Target, a MoaD/ThiS family protein from Sphingomonas: MKVRFYGRLGEMLGAEIDVDPPAGTDTVLKLREVLVQTYPDASTDLRQRSRACIADTMVSEDHKLLGTETIEFFPPLSGG

Starting binder, an antibody Fv: VH: DVQLKQSGPGLVQPSQSLSITCTVSGFSLTDYAVHWVRQSPGKGLEWLGVIFSDGDLDYNAAFISRLTISKDNSKSQVFFKMNSLQANDTGIYYCGREPNPDIIDYWGQGTSVTVSS VL: DIQMTQTTSSLSASLGDRVTISCRASQDIWNLLNWYQQKPDGTVKLLIYYANKLHSGVPSRFSGSGSGTDYSLTISNLEQEDIATYFCQQELSTTATFGGGTKLEIK

A model of the two together, with the target as the first chain:
Amino acid sequence: MKVRFYGRLGEMLGAEIDVDPPAGTDTVLKLREVLVQTYPDASTDLRQRSRACIADTMVSEDHKLLGTETIEFFPPLSGG
Amino acid sequence: DVQLKQSGPGLVQPSQSLSITCTVSGFSLTDYAVHWVRQSPGKGLEWLGVIFSDGDLDYNAAFISRLTISKDNSKSQVFFKMNSLQANDTGIYYCGREPNPDIIDYWGQGTSVTVSS
Amino acid sequence: DIQMTQTTSSLSASLGDRVTISCRASQDIWNLLNWYQQKPDGTVKLLIYYANKLHSGVPSRFSGSGSGTDYSLTISNLEQEDIATYFCQQELSTTATFGGGTKLEIK
């Protein structure tokens, strides 16, 4: 599946990567933790400073994944 | 069991500083962010700031000049200090755990603060 | 900042009633909305996140609904322990903002 990163995550990890997630990675939360394991220096930005979006819709951590989607990680809106 | 226990003085004189310690258990400060929120009669609930797992900080712009948040991961403690308190700073101050951006799932018991002249 | 409005500041209802508490955002917040319960002793708990997701341990008589700018918390079969003030909070912005609260009393 394709993963896109915006803001600081994009600067740290690049704008887009391809991920072949392990079997059982069937929620947004599980994918987020796979990315944290792959990129431990981005763990706080991945867990605490990003929201997941699929097909232009913000999705919750329990949102089910098929493994073929494009998922995007956006920073929250900030005053800075 | 996830808990956040708050300590600190309840009565503060004008222009003095407020210090609150939030002691956490059932989770690590290296895994979760901690937020500070207050409730006042005039303004209701106001977000004050957050300390992230990596120690990075974000403050409400209205408070940034007088607010300091810090932590000691090994003691499981988050420290809140606000300077130059005035009467309109009277209220209840809470710490809270963030499992996901801007969600506070477990709250401390609150510290009631009265600023009297 | 995103303003959150709860136009009803207090509400009286009877045990067993269905109660709906409303919250409006000043802009579309894409279901990024939380509901909190504050008991009379000051204890605060998360009830609902992402507009309609029930937090662990929260009774199923609580539910959330809405989209865009308009959101609601519904309590079915009201119980004595539900005496509290209920706050909505948007999570779209890092500068979190809260509704003014709705105090629920049982008559």
């Amino acid at each position: 599946m394709k993963v896109r990163f915006y803001g600081r995550l994009g600067e740290m990890l690049g704008a887009e990567i391809d991920v072949d997630p392990p079997a059982g990675t069937d929620t947004v939360l599980k994918l987020r933790e796979v990315l944290v394991q792959t990129y431990p220096d981005a763990s706080t930005d991945l867990r605490q400073r990003s929201r997941a979006c699929i097909a232009d819709t913000m999705v919750s951590e329990d949102h089910k994944l098929l493994g073929t989607e494009t998922i995007e990680f956006f920073p929250p809106l900030s005053g800075g | 069991d996830v808990q956040l226990k708050q300590s600190g003085p309840g009565l503060v004189q004008p222009s003095q500083s407020l210090s609150i310690t939030c002691t956490v258990s059932g989770f690590s400060l290296t895994d979760y962010a901690v937020h500070w929120v207050r409730q006042s009669p005039g303004k209701g609930l106001e977000w004050l700031g957050v300390i992230f797992s990596d120690g990075d900080l974000d403050y409400n712009a209205a408070f940034i000049s007088r607010l300091t948040i810090s932590k000691d991961n090994s003691k499981s403690q988050v420290f809140f200090k606000m300077n130059s308190l005035q009467a309109n700073d009277t209220g209840i101050y809470y710490c809270g755990r963030e499992p996901n951006p801007d969600i506070i799932d477990y709250w401390g018991q609150g510290t009631s603060v009265t600023v009297s002249s | 900042d995103i303003q959150m409005t709860q136009t009803t500041s207090s509400l009286s209802a009877s045990l067993g009633d269905r109660v709906t508490i409303s919250c409006r955002a000043s802009q579309d917040i894409w279901n990024l909305l939380n509901w909190y319960q504050q008991k009379p002793d000051g204890t605060v708990k998360l009830l609902i996140y992402y507009a309609n997701k029930l937090h662990s341990g929260v009774p199923s008589r609580f539910s959330g609904s809405g989209s865009g700018t308009d959101y609601s918390l519904t309590i079915s079969n009201l119980e004595q322990e539900d005496i509290a003030t209920y706050f909505c909070q948007q999570e779209l912005s890092t500068t979190a903002t809260f509704g003014g609260g709705t105090k629920l009393e049982i008559k």

The site runs from the target's helical T44 and Q48, through loop residue R49 and strand residue R51, to the M58–S60 loop and the tail around L77. Heavy CDR-H2 meets Q48 and R49, CDR-H3 reaches Q48 and R51, and light CDR-L3 lies along the tail. Binder residues are labelled heavy or light, and numbering is sequential along each chain. Every structure and change in binding here is computed, not measured. Each step mutates the parent, the best design so far.

The first step is light T94V, at a threonine hydrogen-bonded to the backbone of target L77. Following this mutation, the complex is predicted to be about equally stable, so the parent stays. Valine keeps the backbone-to-backbone bond and packs on target P76, perhaps offsetting the lost hydroxyl.

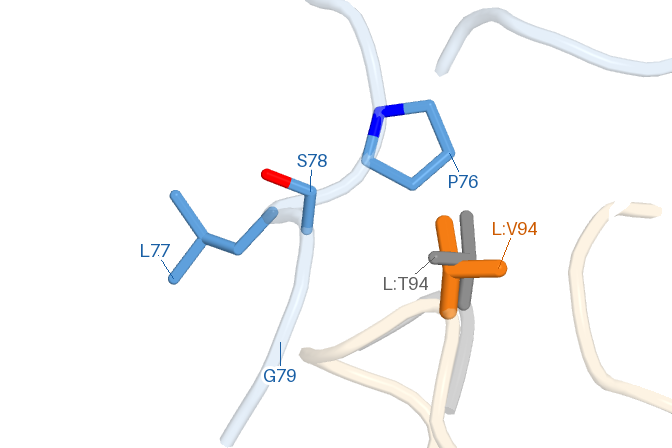
Light T94V beside target P76 to G79, with the old side chain gray, the new one orange and target residues blue. Throughout, dashed lines are the polar contacts of just the one model drawn; the description keeps to bonds found in a majority of the models.

Heavy S53H replaces a serine that hydrogen-bonds to target Q48 through both side chain and backbone. Introduced into this binder, it is a predicted setback and is dropped. The histidine cannot be placed reliably; its ring may be too large here.

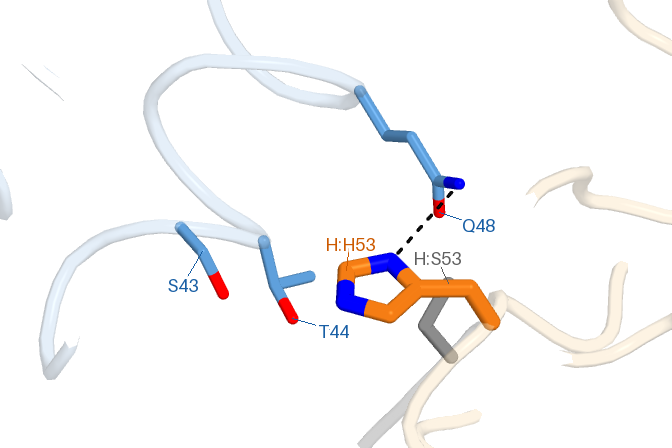
Heavy S53H with target S43, T44 and Q48.

Light E91V/L92F changes a glutamate whose backbone bonds to target R51 and a leucine that rests against target L77 and pairs with its backbone. Relative to the parent, predicted binding is essentially unchanged, and neither mutation is kept. Those contacts survive, as backbone bonds often do, while heavy P101 gains contact with target R47 and S50.

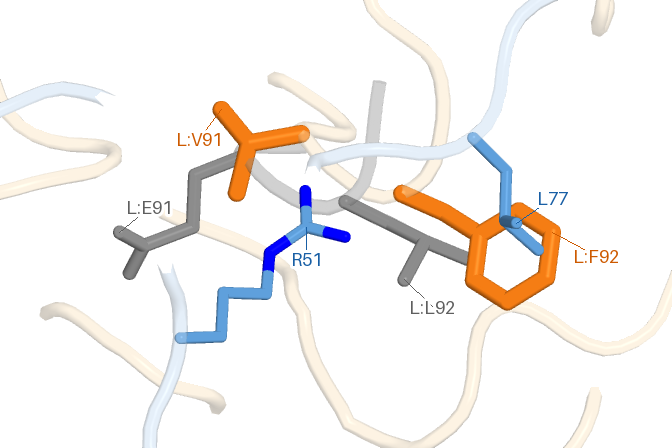
Light E91V/L92F with target R51 and L77.

Heavy D54T alters an aspartate that touches target T44 and forms a salt bridge with R49. With threonine present, the binder's hold is expected to loosen greatly, so aspartate stays. The new residue's position is uncertain, but losing a negative charge beside an arginine is a plausible cause.

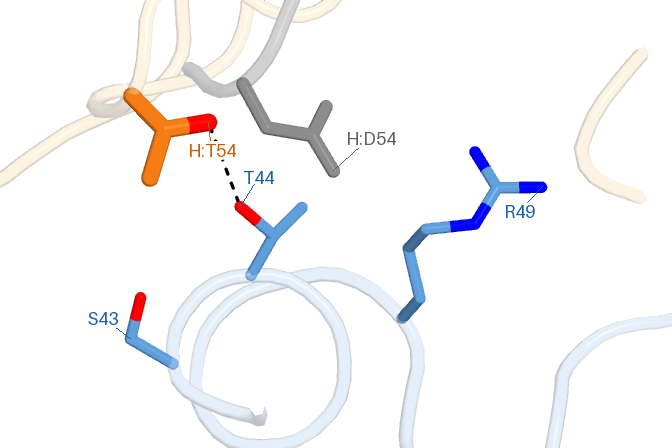
Heavy D54T with target S43, T44 and R49.

Light S93M removes a hydroxyl bonded to the backbone of target L77. With it, the modelled binder appears to bind about as tightly, and the parent stands. Methionine leans on L77 instead, and heavy S53 gains a bond to target T44, apparently an even trade.

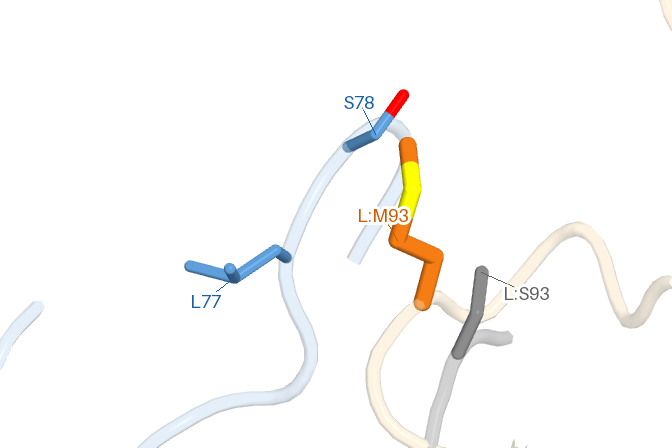
Light S93M with target L77 and S78.

Heavy P101V/D102Q changes a CDR-H3 proline lying against target Q48 and an aspartate salt-bridged to target R51. Following these mutations, the complex is predicted to be more stable and becomes the parent. Valine spreads across target Q48 to R51 and P76, while glutamine only grazes R51. Heavy S53 and N100 gain hydrogen bonds to target T44 and E61, respectively. Broader packing may outweigh the lost salt bridge, though neither mutation is tested alone.

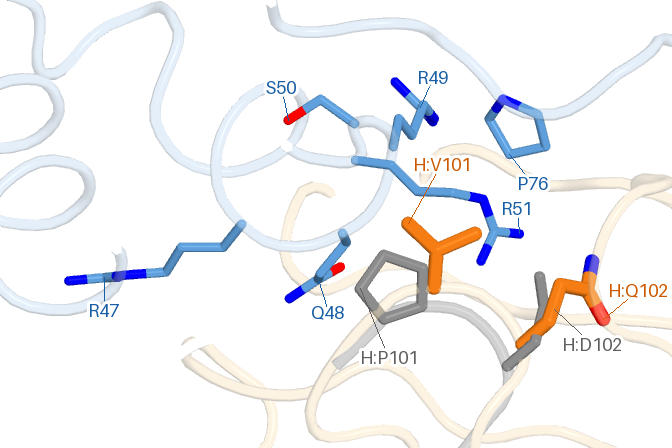
Heavy P101V/D102Q with target R47 to R51 and P76.

Heavy S53Y returns to the serine, now bonded to target T44 as well as Q48. The mutation is a large setback for predicted binding and is discarded. Like histidine, tyrosine has no dependable placement, again suggesting little room for a ring.

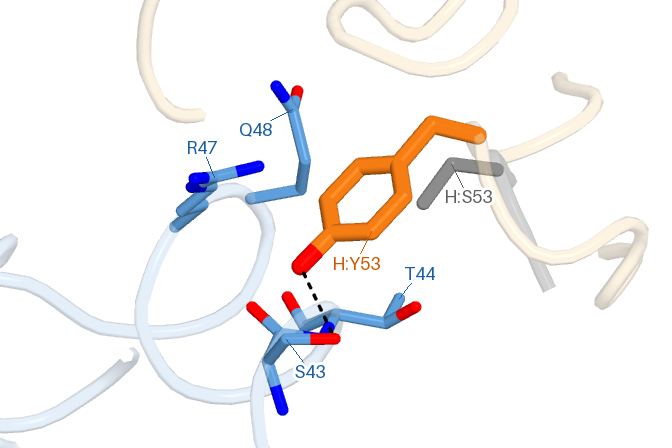
Heavy S53Y with target S43, T44, R47 and Q48.

Heavy F52Y adds a hydroxyl to the ring lying against target Q48 and R49. Predicted binding improves, and tyrosine is carried forward. The ring keeps the same partners, while heavy S53 loses its bond to target T44 and heavy D56 its salt bridge to target R8. The contacts do not explain the gain.

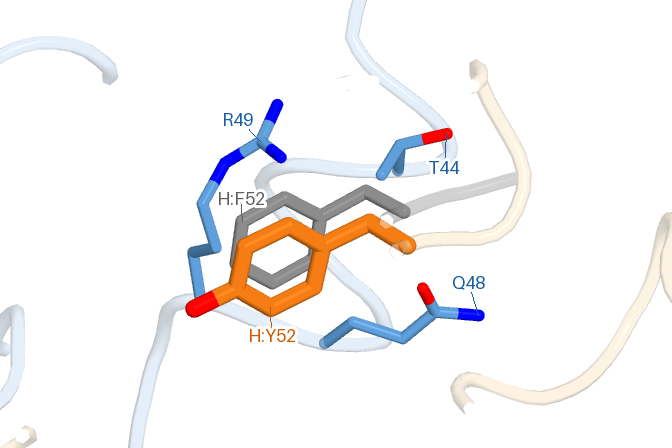
Heavy F52Y with target T44, Q48 and R49.

The next step combines heavy Y52D/E98T with light S93H/T94Y. Heavy Y52 covers target Q48 and R49, heavy E98 skims Q48, and both light residues bond to the backbone of target L77. With these mutations, the hold is expected to loosen sharply, and all are dropped. Heavy T98 makes no lasting contact, while light H93 and Y94 pack along the tail. Heavy D52 and D58 and light Y94 now engage target R49, but heavy D54 and D56 lose their salt bridges to it. Losing the ring and rearranging these charges may be responsible, though no single mutation can be blamed.

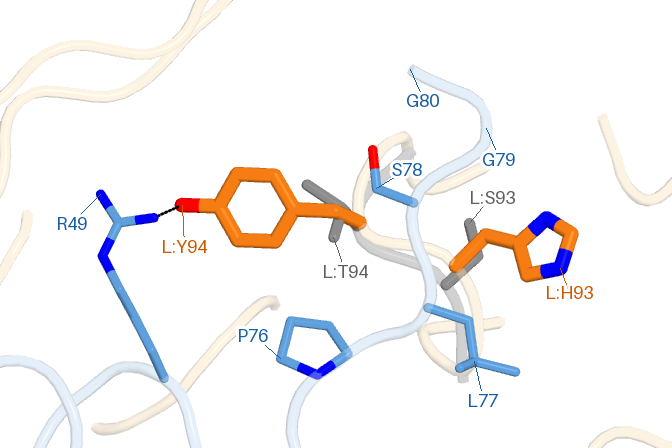
Light S93H/T94Y with target R49 and P76 to G80.

Heavy N100D with light T95V changes an asparagine resting on target E61 and a threonine bonded to the backbone of target G79. The modelled binder appears to bind about as tightly, so the parent remains. Aspartate puts like charge near E61 and valine lies against G79; any cost is evidently small or offset.

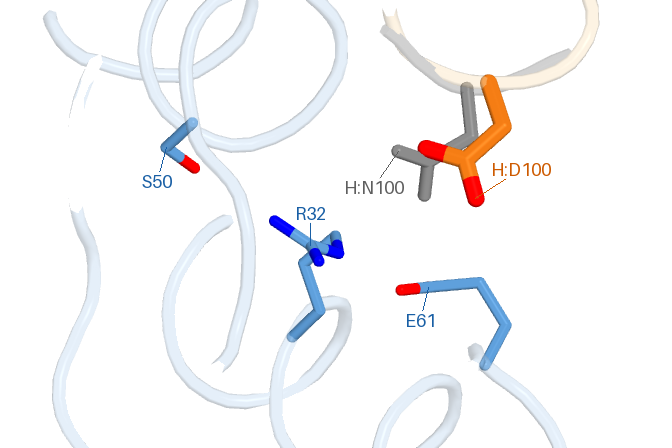
Heavy N100D with target R32, S50 and E61.

Light E91I revisits the glutamate whose backbone bonds to target R51. Following it, the complex is predicted to be more stable, making this the new parent. The backbone bond persists, heavy Q102 now hydrogen-bonds to R51, and heavy D56 regains target R8. The benefit may be indirect and particular to isoleucine or this parent, since valine, paired earlier with light L92F, brought none.

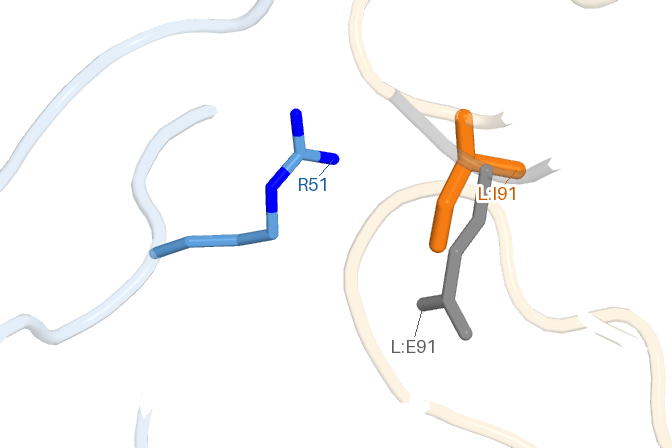
Light E91I with target R51.

Heavy N100Q with light W30R lengthens the amide touching target E61 and replaces a tryptophan that only brushes target D56 and M58. The pair is a predicted improvement and is kept. Glutamine still contacts E61, and arginine hydrogen-bonds to the backbone of target D56. A positive side chain plausibly suits this acidic spot, but the credit cannot be divided.

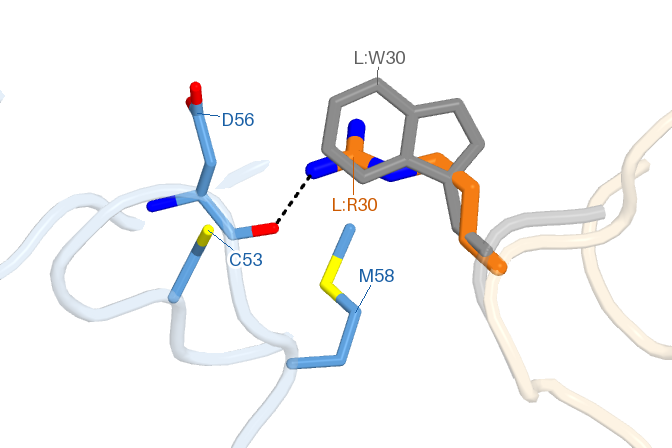
Light W30R with target C53, D56 and M58.

Heavy D54F replaces an aspartate that, in this parent, only rests against target T44. Predicted binding deteriorates greatly, and the mutation is rejected, although phenylalanine contacts both target S43 and T44. Since threonine also fared badly, negative charge near target R49 probably matters even when no salt bridge is seen.

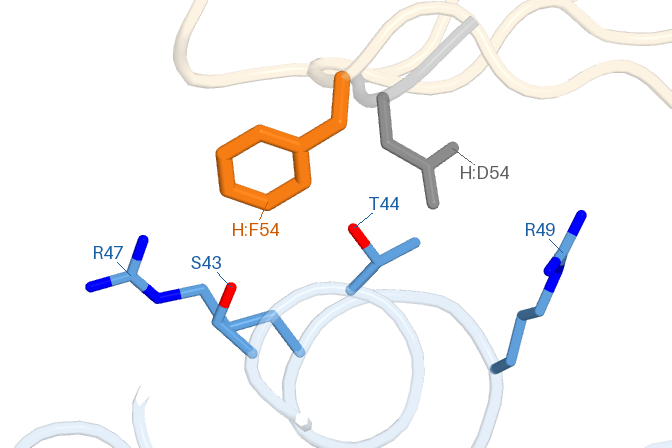
Heavy D54F with target S43, T44, R47 and R49.

Heavy S53Q/D56R changes the serine bonded to target Q48 and an aspartate salt-bridged to target R49. With both present, the hold is expected to loosen markedly, so the parent stays. Glutamine bonds to target T44 instead of Q48. Arginine pairs with target D45 but sits near the like charges of R8 and R49. Either the lost bonds or the repulsion could be costly.

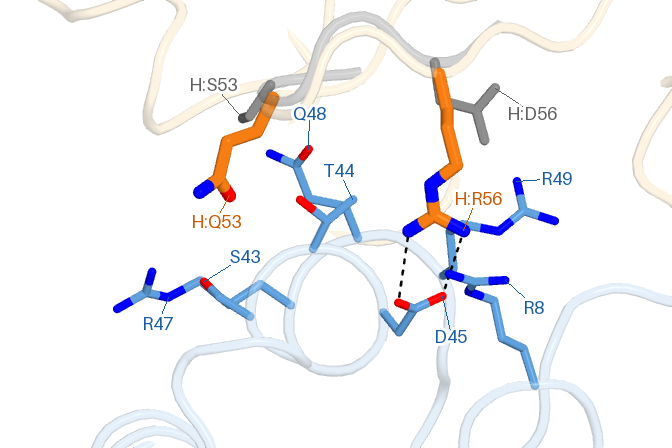
Heavy S53Q/D56R with target R8, T44, D45, Q48 and R49.

Heavy S53A/V101G comes with light L92I/T95K. The serine bonds to target Q48, the valine spans Q48 to R51, the leucine holds L77, and the threonine has no stable contact. The modelled binder appears to bind far less tightly, and nothing is kept. Isoleucine preserves the L77 contacts and lysine reaches target G80. However, alanine hardly reaches Q48, glycine trades broad packing for a backbone bond to target R47, and heavy D56 loses target R49. The trimmed heavy side chains are likely, but unproven, causes.

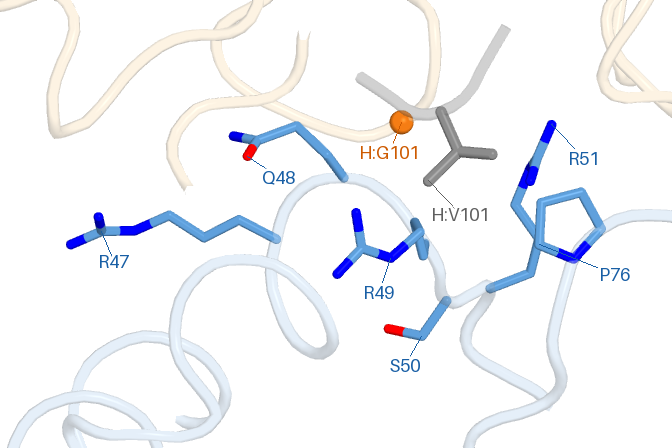
Heavy V101G with target R47 to R51 and P76.

Heavy G55D/L57T/P99K with light H55Q changes residues that have no consistent target contact. The resulting complex is predicted to be more stable and becomes the parent. The new residues make no steady contact either, but light D1, K53 and T95 gain contacts with target G80, S60 and G79, respectively. A shift in loop shape is possible, though the contacts do not identify a cause.

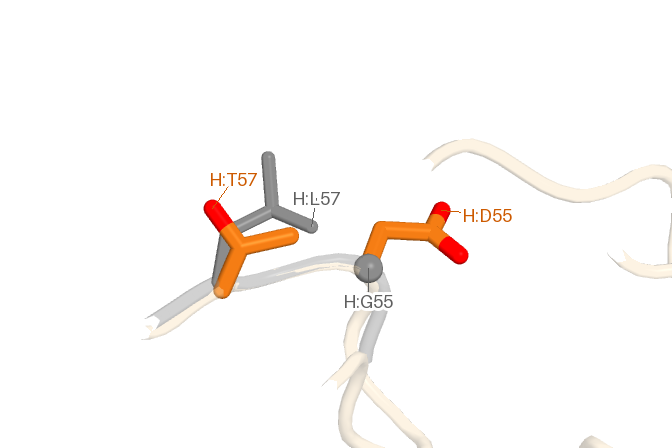
Heavy G55D/L57T, with no target residue close enough to draw.

This design is the best overall, predicted to bind far better than the start through a confidently modelled interface. It carries heavy F52Y/G55D/L57T/P99K/N100Q/P101V/D102Q and light W30R/H55Q/E91I.

Final binder: VH: DVQLKQSGPGLVQPSQSLSITCTVSGFSLTDYAVHWVRQSPGKGLEWLGVIYSDDDTDYNAAFISRLTISKDNSKSQVFFKMNSLQANDTGIYYCGREKQVQIIDYWGQGTSVTVSS VL: DIQMTQTTSSLSASLGDRVTISCRASQDIRNLLNWYQQKPDGTVKLLIYYANKLQSGVPSRFSGSGSGTDYSLTISNLEQEDIATYFCQQILSTTATFGGGTKLEIK

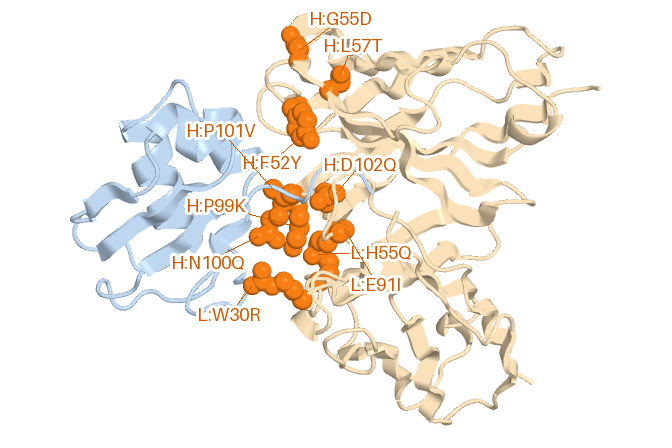
The final complex, with the target pale blue, the binder pale orange and mutated side chains as orange spheres.

Around target Q48 and R49, the predictions favor tyrosine at heavy 52, a small hydrogen-bonding serine at heavy 53, and aspartates at heavy 54 and 56. Near target R51 they favor uncharged side chains: isoleucine at light 91 and, as a pair, valine and glutamine at heavy 101 and 102. Arginine at light 30 faces target D56 and is favored together with glutamine at heavy 100. Light 92 to 95 hold the target's tail largely through backbone bonds and tolerate several side chains. The predictions argue against rings at heavy 53 and removing the acid at heavy 54, and, less conclusively, against positive charge at heavy 56 or stripping the packing side chains from heavy 52 and 101.